Side-chain chemistry of a minibinder against phosphoribosyl-AMP cyclohydrolase

A protein surface that mixes lysines with tyrosine, methionine and leucine poses a chemical problem: a binder must cover nonpolar groups without stranding nearby charges away from water. Phosphoribosyl-AMP cyclohydrolase presented such a site, largely helical, to an 88-residue minibinder. All structures and binding effects described here were computed rather than measured.

Target sequence: MITVEEVNKAQESWGYGIVKIGELKSSLKECRMYALNFIKKMYNFDNGSVQFKPTKAADSQFRNDLKGALSYFIADDSDYNEDGGFAINPWTKVEFQNNSINIYDDIAIAMGNYFFTDLNGGKTKVEYSFVYKKNDLGKLKIILHHSSLPYSK

Starting binder sequence: SLQDYIDELEALIAAGDDSGAFELFLDQFNKIDDDYEELEAAVLEGAPGDLGDEFEDDYDLGYVMARRIVVDRDEAVLQAFLDRLEAQ

Co-folded model of the target and the binder:
Amino acid sequence: MITVEEVNKAQESWGYGIVKIGELKSSLKECRMYALNFIKKMYNFDNGSVQFKPTKAADSQFRNDLKGALSYFIADDSDYNEDGGFAINPWTKVEFQNNSINIYDDIAIAMGNYFFTDLNGGKTKVEYSFVYKKNDLGKLKIILHHSSLPYSK
Amino acid sequence: SLQDYIDELEALIAAGDDSGAFELFLDQFNKIDDDYEELEAAVLEGAPGDLGDEFEDDYDLGYVMARRIVVDRDEAVLQAFLDRLEAQ
Repeated sequence: MITVEEVNKAQESWGYGIVKIGELKSSLKECRMYALNFIKKMYNFDNGSVQFKPTKAADSQFRNDLKGALSYFIADDSDYNEDGGFAINPWTKVEFQNNSINIYDDIAIAMGNYFFTDLNGGKTKVEYSFVYKKNDLGKLKIILHHSSLPYSK
Repeated sequence: SLQDYIDELEALIAAGDDSGAFELFLDQFNKIDDDYEELEAAVLEGAPGDLGDEFEDDYDLGYVMARRIVVDRDEAVLQAFLDRLEAQ
């Protein structure tokens, strides 16, 4: 059974990880190590399929494996030349505002906004859909992540 | 098998294949349960002053252990991890 508190903690951990990856950007080895751990901890890549459409992925829109997801967050993969490394912008803060969280046994669905604060204090508002699933060890893992900019006329 | 995993991990570390070793370590670390007490103790025993600020929660432990095992080649941390895999 998933709780709202578990979803909130998963979101806080995700935001913390994004900030930490950015703090490590000057050392590619350390940044890659941290990002690999972050992705494997937060996303269900080791135990099943993950559907991932991150905001800034245009040519290879869907990053449904570890390699593509890693490149989205930190770049430095020649198979994904479009990537600038979303997490190595860097960001100093990530704040979540869930519009709704729906829980169905071992599945939780969250939709809302997150706000990414950059080094200059500027905030970028982004929309998310996350689906979480509890694995056999009771750990909450992302199985779907869709992220986009709000509609703009 | 566990012995095949141990052999492969140690071979990658010995070859200096940091990326392969990190990935192989994390593949198993993220499958163990959250009872991290013995792993945390092994990490703190090796460098207690440096790591106290890095343990905000269990989230960072995998990163710290990966660095200690793969980069620093800390045999005590490696052995604690392998002992944990054997116990599960």

Initially, Phe22 and Leu26 on the binder's second helix rested against target Met33, Asn37 and Lys40, flanked by salt bridges from Asp18 to target Lys29 and from Asp27 to target Lys40. The fifth helix faced target Tyr16, Glu30, Met33 and Tyr34, and a binder loop reached target Lys139. Each trial modified the current lead, the best design up to that point.

Trial 1. Ser19→Arg made for an essentially unchanged binder in the predictions. On the second helix, serine had only grazed target Arg32, and arginine brought a like charge near it. Exposure to water may have softened any repulsion. The substitution was not kept.

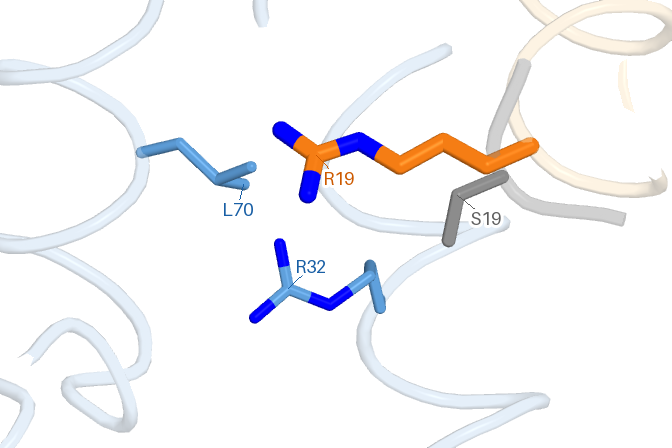
Ser19→Arg near target Arg32 and Leu70, with the old side chain gray, the new one orange and target residues blue. Only one of the repeated predictions is pictured each time, with dashes for its possible hydrogen bonds; the text goes by what most predictions agree on, which may be fewer bonds.

Trial 2. Asp60→Trp was predicted to render the binder less potent than the current lead, and was discarded. From the fifth helix, aspartate had hydrogen-bonded to target Tyr16 and Tyr34 while lying against Tyr16. The tryptophan variant could not be placed reliably on the target; a bulky indole probably could not replace a compact hydrogen-bond acceptor.

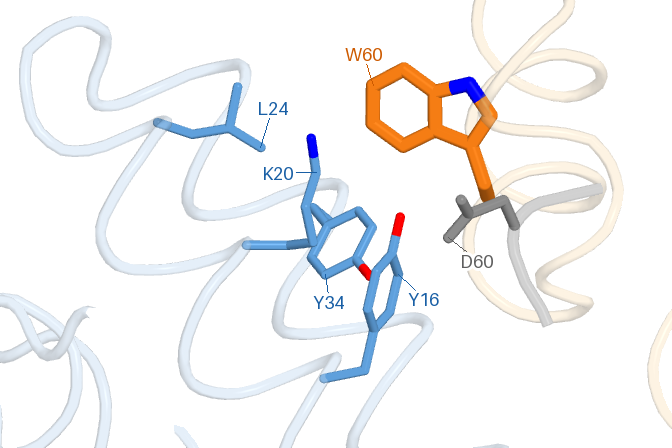
Asp60→Trp with target Tyr16, Lys20, Leu24 and Tyr34.

Trial 3. Per the model, binding after Arg67→Glu moved downward. This fifth-helix arginine had formed a salt bridge with target Glu30 and leaned on Met33. No trustworthy complex emerged for the variant, but charge reversal would plausibly turn attraction to Glu30 into repulsion. Arginine stayed.

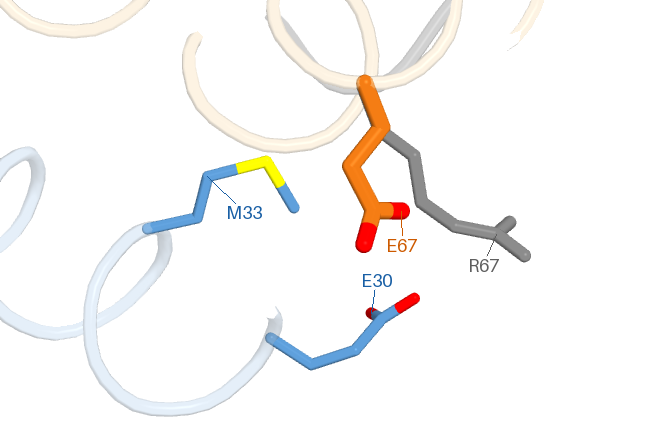
Arg67→Glu, laid onto the earlier design's pose, with target Glu30 and Met33.

Trial 4. Ala80→Leu made for much the same predicted binding and was not adopted. Neither residue at this sixth-helix position touched the target consistently. The backbone hydrogen bond from binder Ile32 to target Lys139 lapsed, as did Arg67's contact with target Met33, at no evident cost.

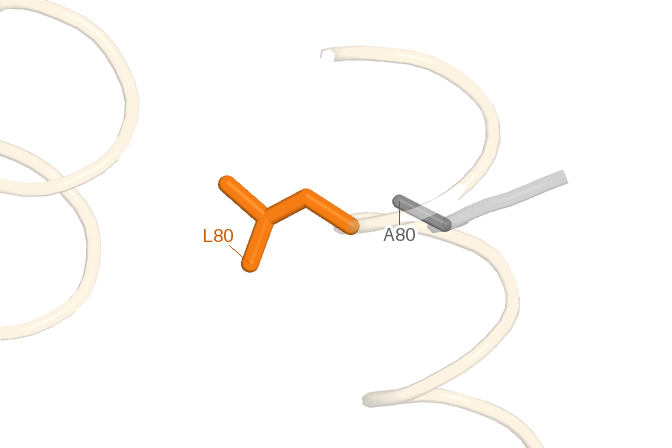
Ala80→Leu, with no target residue close enough to be drawn.

Trial 5. Leu26→Ile was expected to leave the binder about as potent as the current lead. Both isomers packed from the second helix against target Asn37 and Lys40, suggesting that either branching pattern could supply the nonpolar surface. Binder Arg67 again slipped off target Met33. Leucine was retained.

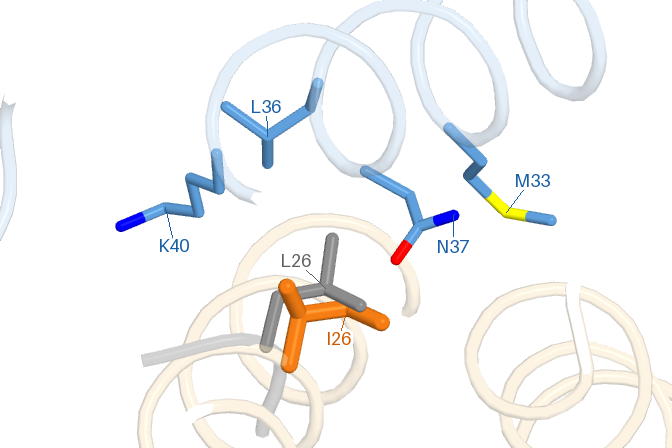
Leu26→Ile with target Met33, Leu36, Asn37 and Lys40.

Trial 6. Modelled binding after Tyr59→Asp moved upward, and the variant became the current lead. On the fifth helix, tyrosine had lain against target Tyr16, Lys41 and Met42, with a backbone hydrogen bond involving Asn37. Aspartate kept the Tyr16 contact, packed against and hydrogen-bonded to Ser13, and engaged Lys41 through both a salt bridge and a backbone hydrogen bond. Binder Asp57 also met target Tyr16. Matching the site's charge and polar groups apparently outweighed the loss of aromatic bulk.

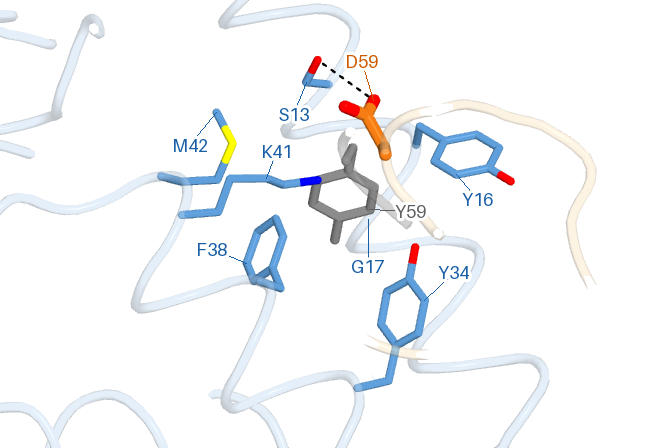
Tyr59→Asp with target residues including Ser13, Tyr16, Lys41 and Met42.

Trial 7. Asp57→His made for a better predicted binder and was carried forward. Both versions of this loop residue touched target Tyr16, although an imidazole may suit an aromatic neighbour better than a carboxylate does. Binder Asp34 also gained a salt bridge to target Lys139, and Asp59 settled against target Lys41, so the benefit need not have been local.

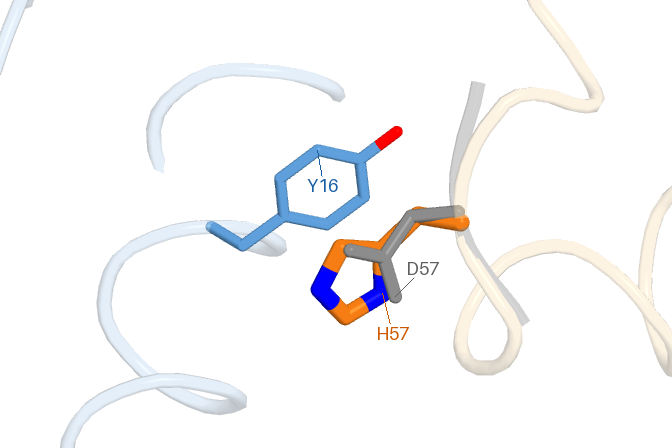
Asp57→His beside target Tyr16.

Trial 8. Asn30→Val was predicted to render the binder more potent, and joined the current lead. Valine preserved this second-helix position's contact with target Lys40, perhaps suiting the lysine's hydrocarbon stem, and a backbone hydrogen bond to Lys139 appeared. Further contacts linked binder Lys31 to target Leu137, Glu56 to target Lys20 by a salt bridge, and Asp59 to target Asn37 by a backbone hydrogen bond. Their spread suggested a subtle reseating of the binder.

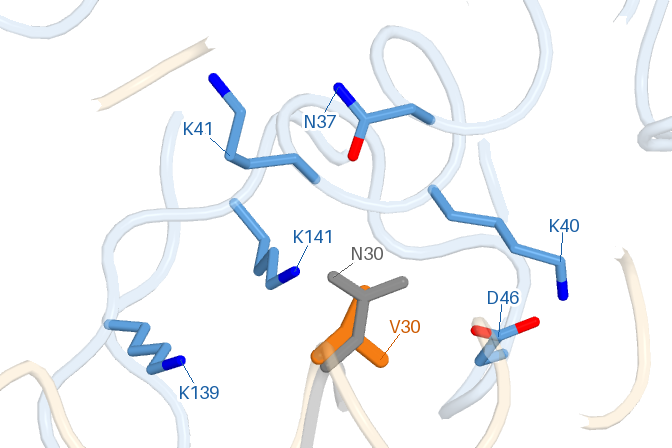
Asn30→Val with target residues including Lys40, Asp46 and Lys139.

Trial 9. Per the model, binding after Glu23→Asp/Glu56→Tyr declined, and neither substitution was kept. On the second helix, Asp23 formed a salt bridge with target Arg32, which glutamate had merely brushed. In the loop, Tyr56 gave up the salt bridge to target Lys20 and found no lasting partner. The recently gained Lys31 and Asp59 contacts with target Leu137 and Asn37 also vanished. The losses may have outweighed the new ion pair, but neither substitution could be blamed alone.

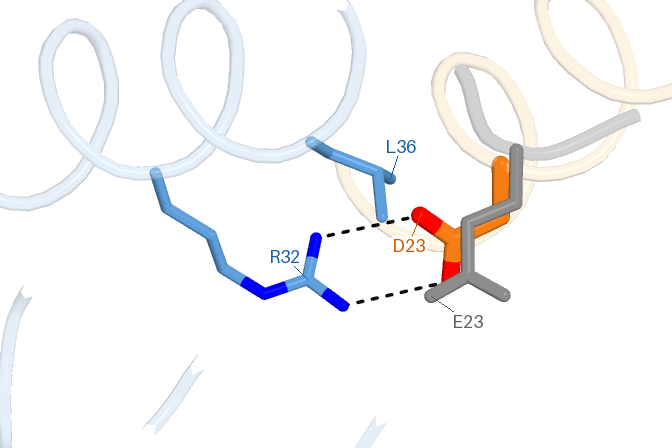
Glu23→Asp with target Arg32 and Leu36.

Trial 10. Ile32→His made for a far worse binder in the model and was rejected. The loop isoleucine's backbone hydrogen bond to target Lys139 disappeared, and histidine made no persistent contact. Binder Val30 and Asp34 also lost their bonds to Lys139, and Lys31 left target Leu137. Because Ile32's hydrogen bond had lapsed harmlessly in trial 4, the likelier cause was a wider disturbance of the loop, which the branched side chain may have supported.

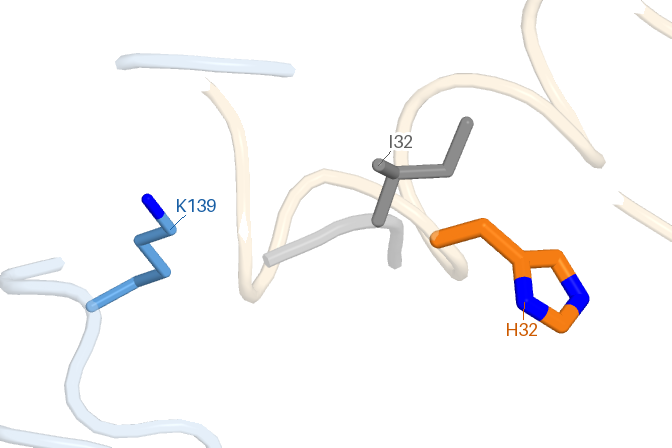
Ile32→His near target Lys139.

Trial 11. Tyr5→Phe/Tyr36→Asp was predicted to render the binder more potent, and both substitutions entered the current lead. Position 5, on the first helix, stayed clear of the target; in the loop, Tyr36 had skimmed target Lys139, while Asp36 held no regular contact. Nearby, however, binder Asp33 and Asp35 formed salt bridges to target Lys139, and Asp34 to Lys41. The backbone bonds from Val30 and Ile32 to Lys139 were lost, along with Lys31's contact with target Leu137. The loop seemingly shifted toward charge pairing, though the substitutions' separate contributions remained unknown.

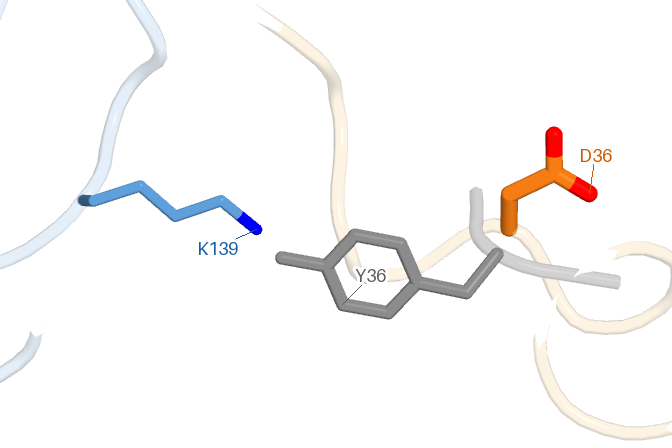
Tyr36→Asp near target Lys139.

Trial 12. Computed binding after Arg67→Lys moved sharply downward, so arginine remained. Lysine preserved the salt bridge to target Glu30, but binder Glu54 lost a backbone hydrogen bond to target Lys20, and Phe55 left target Lys20 and Leu24. Binder Glu56 regained its salt bridge to target Lys20 without rescuing the design. Together with trial 3, this suggested that arginine's reach and geometry mattered as well as its charge.

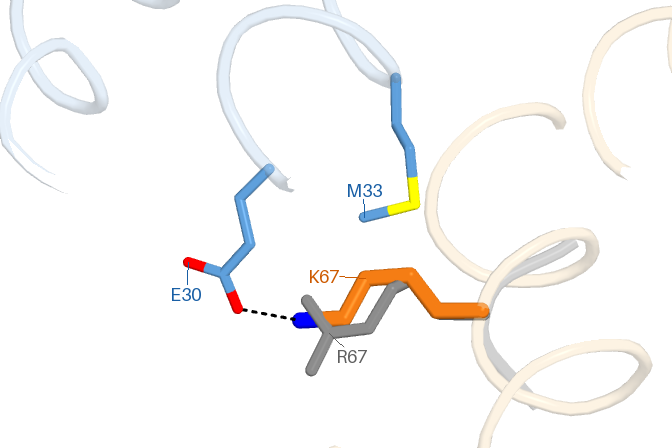
Arg67→Lys with target Glu30 and Met33.

Trial 13. Asp34→Ala made for a worse predicted binder and was set aside. The loop aspartate had formed salt bridges with target Lys41 and Lys139, whereas alanine scarcely reached Lys139. The neighbouring acids apparently could not replace a carboxylate serving both lysines.

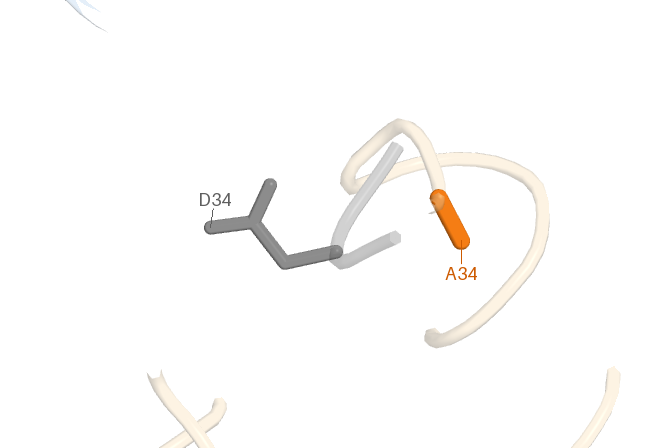
Asp34→Ala, with the old binder laid onto the new pose and no target residue close enough to be drawn.

Trial 14. Asp60→Glu was expected to render the binder far less potent and was not retained. Glutamate kept the hydrogen bonds to target Tyr16 and Tyr34 and added packing against Tyr34. Despite new hydrogen bonds elsewhere, binder Glu54 and Phe55 lost their hold on target Lys20, and Phe55 on Leu24, as in trial 12. The extra methylene may have displaced that segment. With the tryptophan result, this implied a tight size limit.

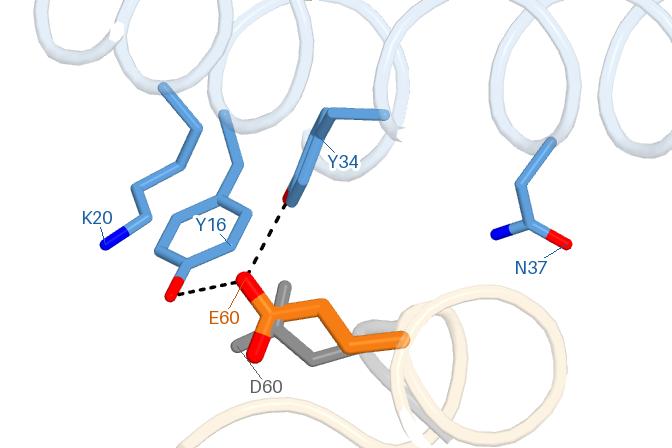
Asp60→Glu with target Tyr16, Lys20, Tyr34 and Asn37.

Trial 15. Per the model, binding after Asp27→Ser moved neither up nor down appreciably, and aspartate stayed. On the second helix, it had paired with target Lys40 while sitting near the like charge of target Asp46. Serine, making only glancing contact with Lys40, removed an attraction and a repulsion that may have roughly cancelled.

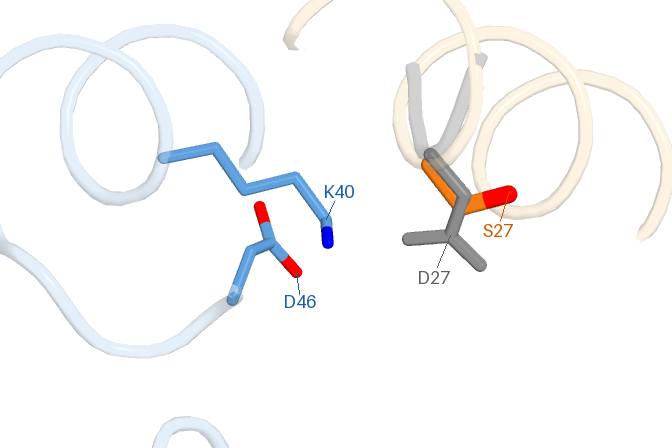
Asp27→Ser with target Lys40 and Asp46.

The best design overall came from trial 11 and carried Tyr5→Phe/Asn30→Val/Tyr36→Asp/Asp57→His/Tyr59→Asp. Its interface was confidently modelled, and its predicted binding far exceeded that of the starting design.

Final binder sequence: SLQDFIDELEALIAAGDDSGAFELFLDQFVKIDDDDEELEAAVLEGAPGDLGDEFEHDDDLGYVMARRIVVDRDEAVLQAFLDRLEAQ

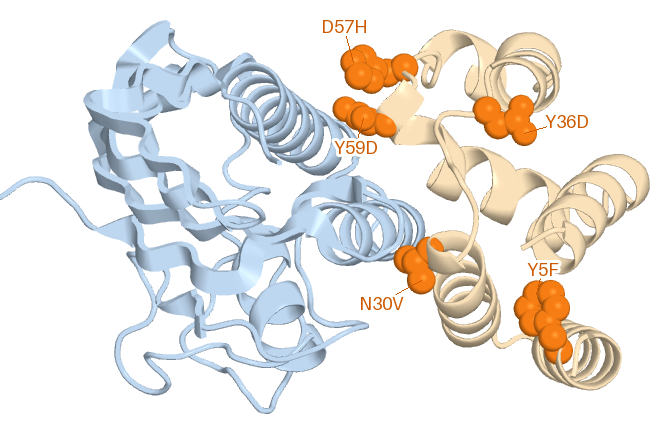
The final complex, with the target pale blue, the binder pale orange and side chains that differ from the start as orange spheres.

For this target, the predictions favored precisely sized charged residues around a nonpolar patch. The binder's key positions were Asp60 at target Tyr16 and Tyr34, Arg67 at target Glu30, Asp59 at target Ser13 and Lys41, and Asp34 in an acidic loop facing target Lys41 and Lys139. Histidine was preferred to aspartate at position 57, valine to asparagine at 30, and isoleucine to histidine at 32, while either leucine or isoleucine served at 26. Phe22, Phe55 and Tyr63 covered target Met33, Leu24 and Tyr34, but were never varied. Positions 19, 27 and 80 tolerated the substitutions tried. The predictions argued against enlarging Asp60, stripping the charge from Asp34, or replacing Arg67, even with another basic residue.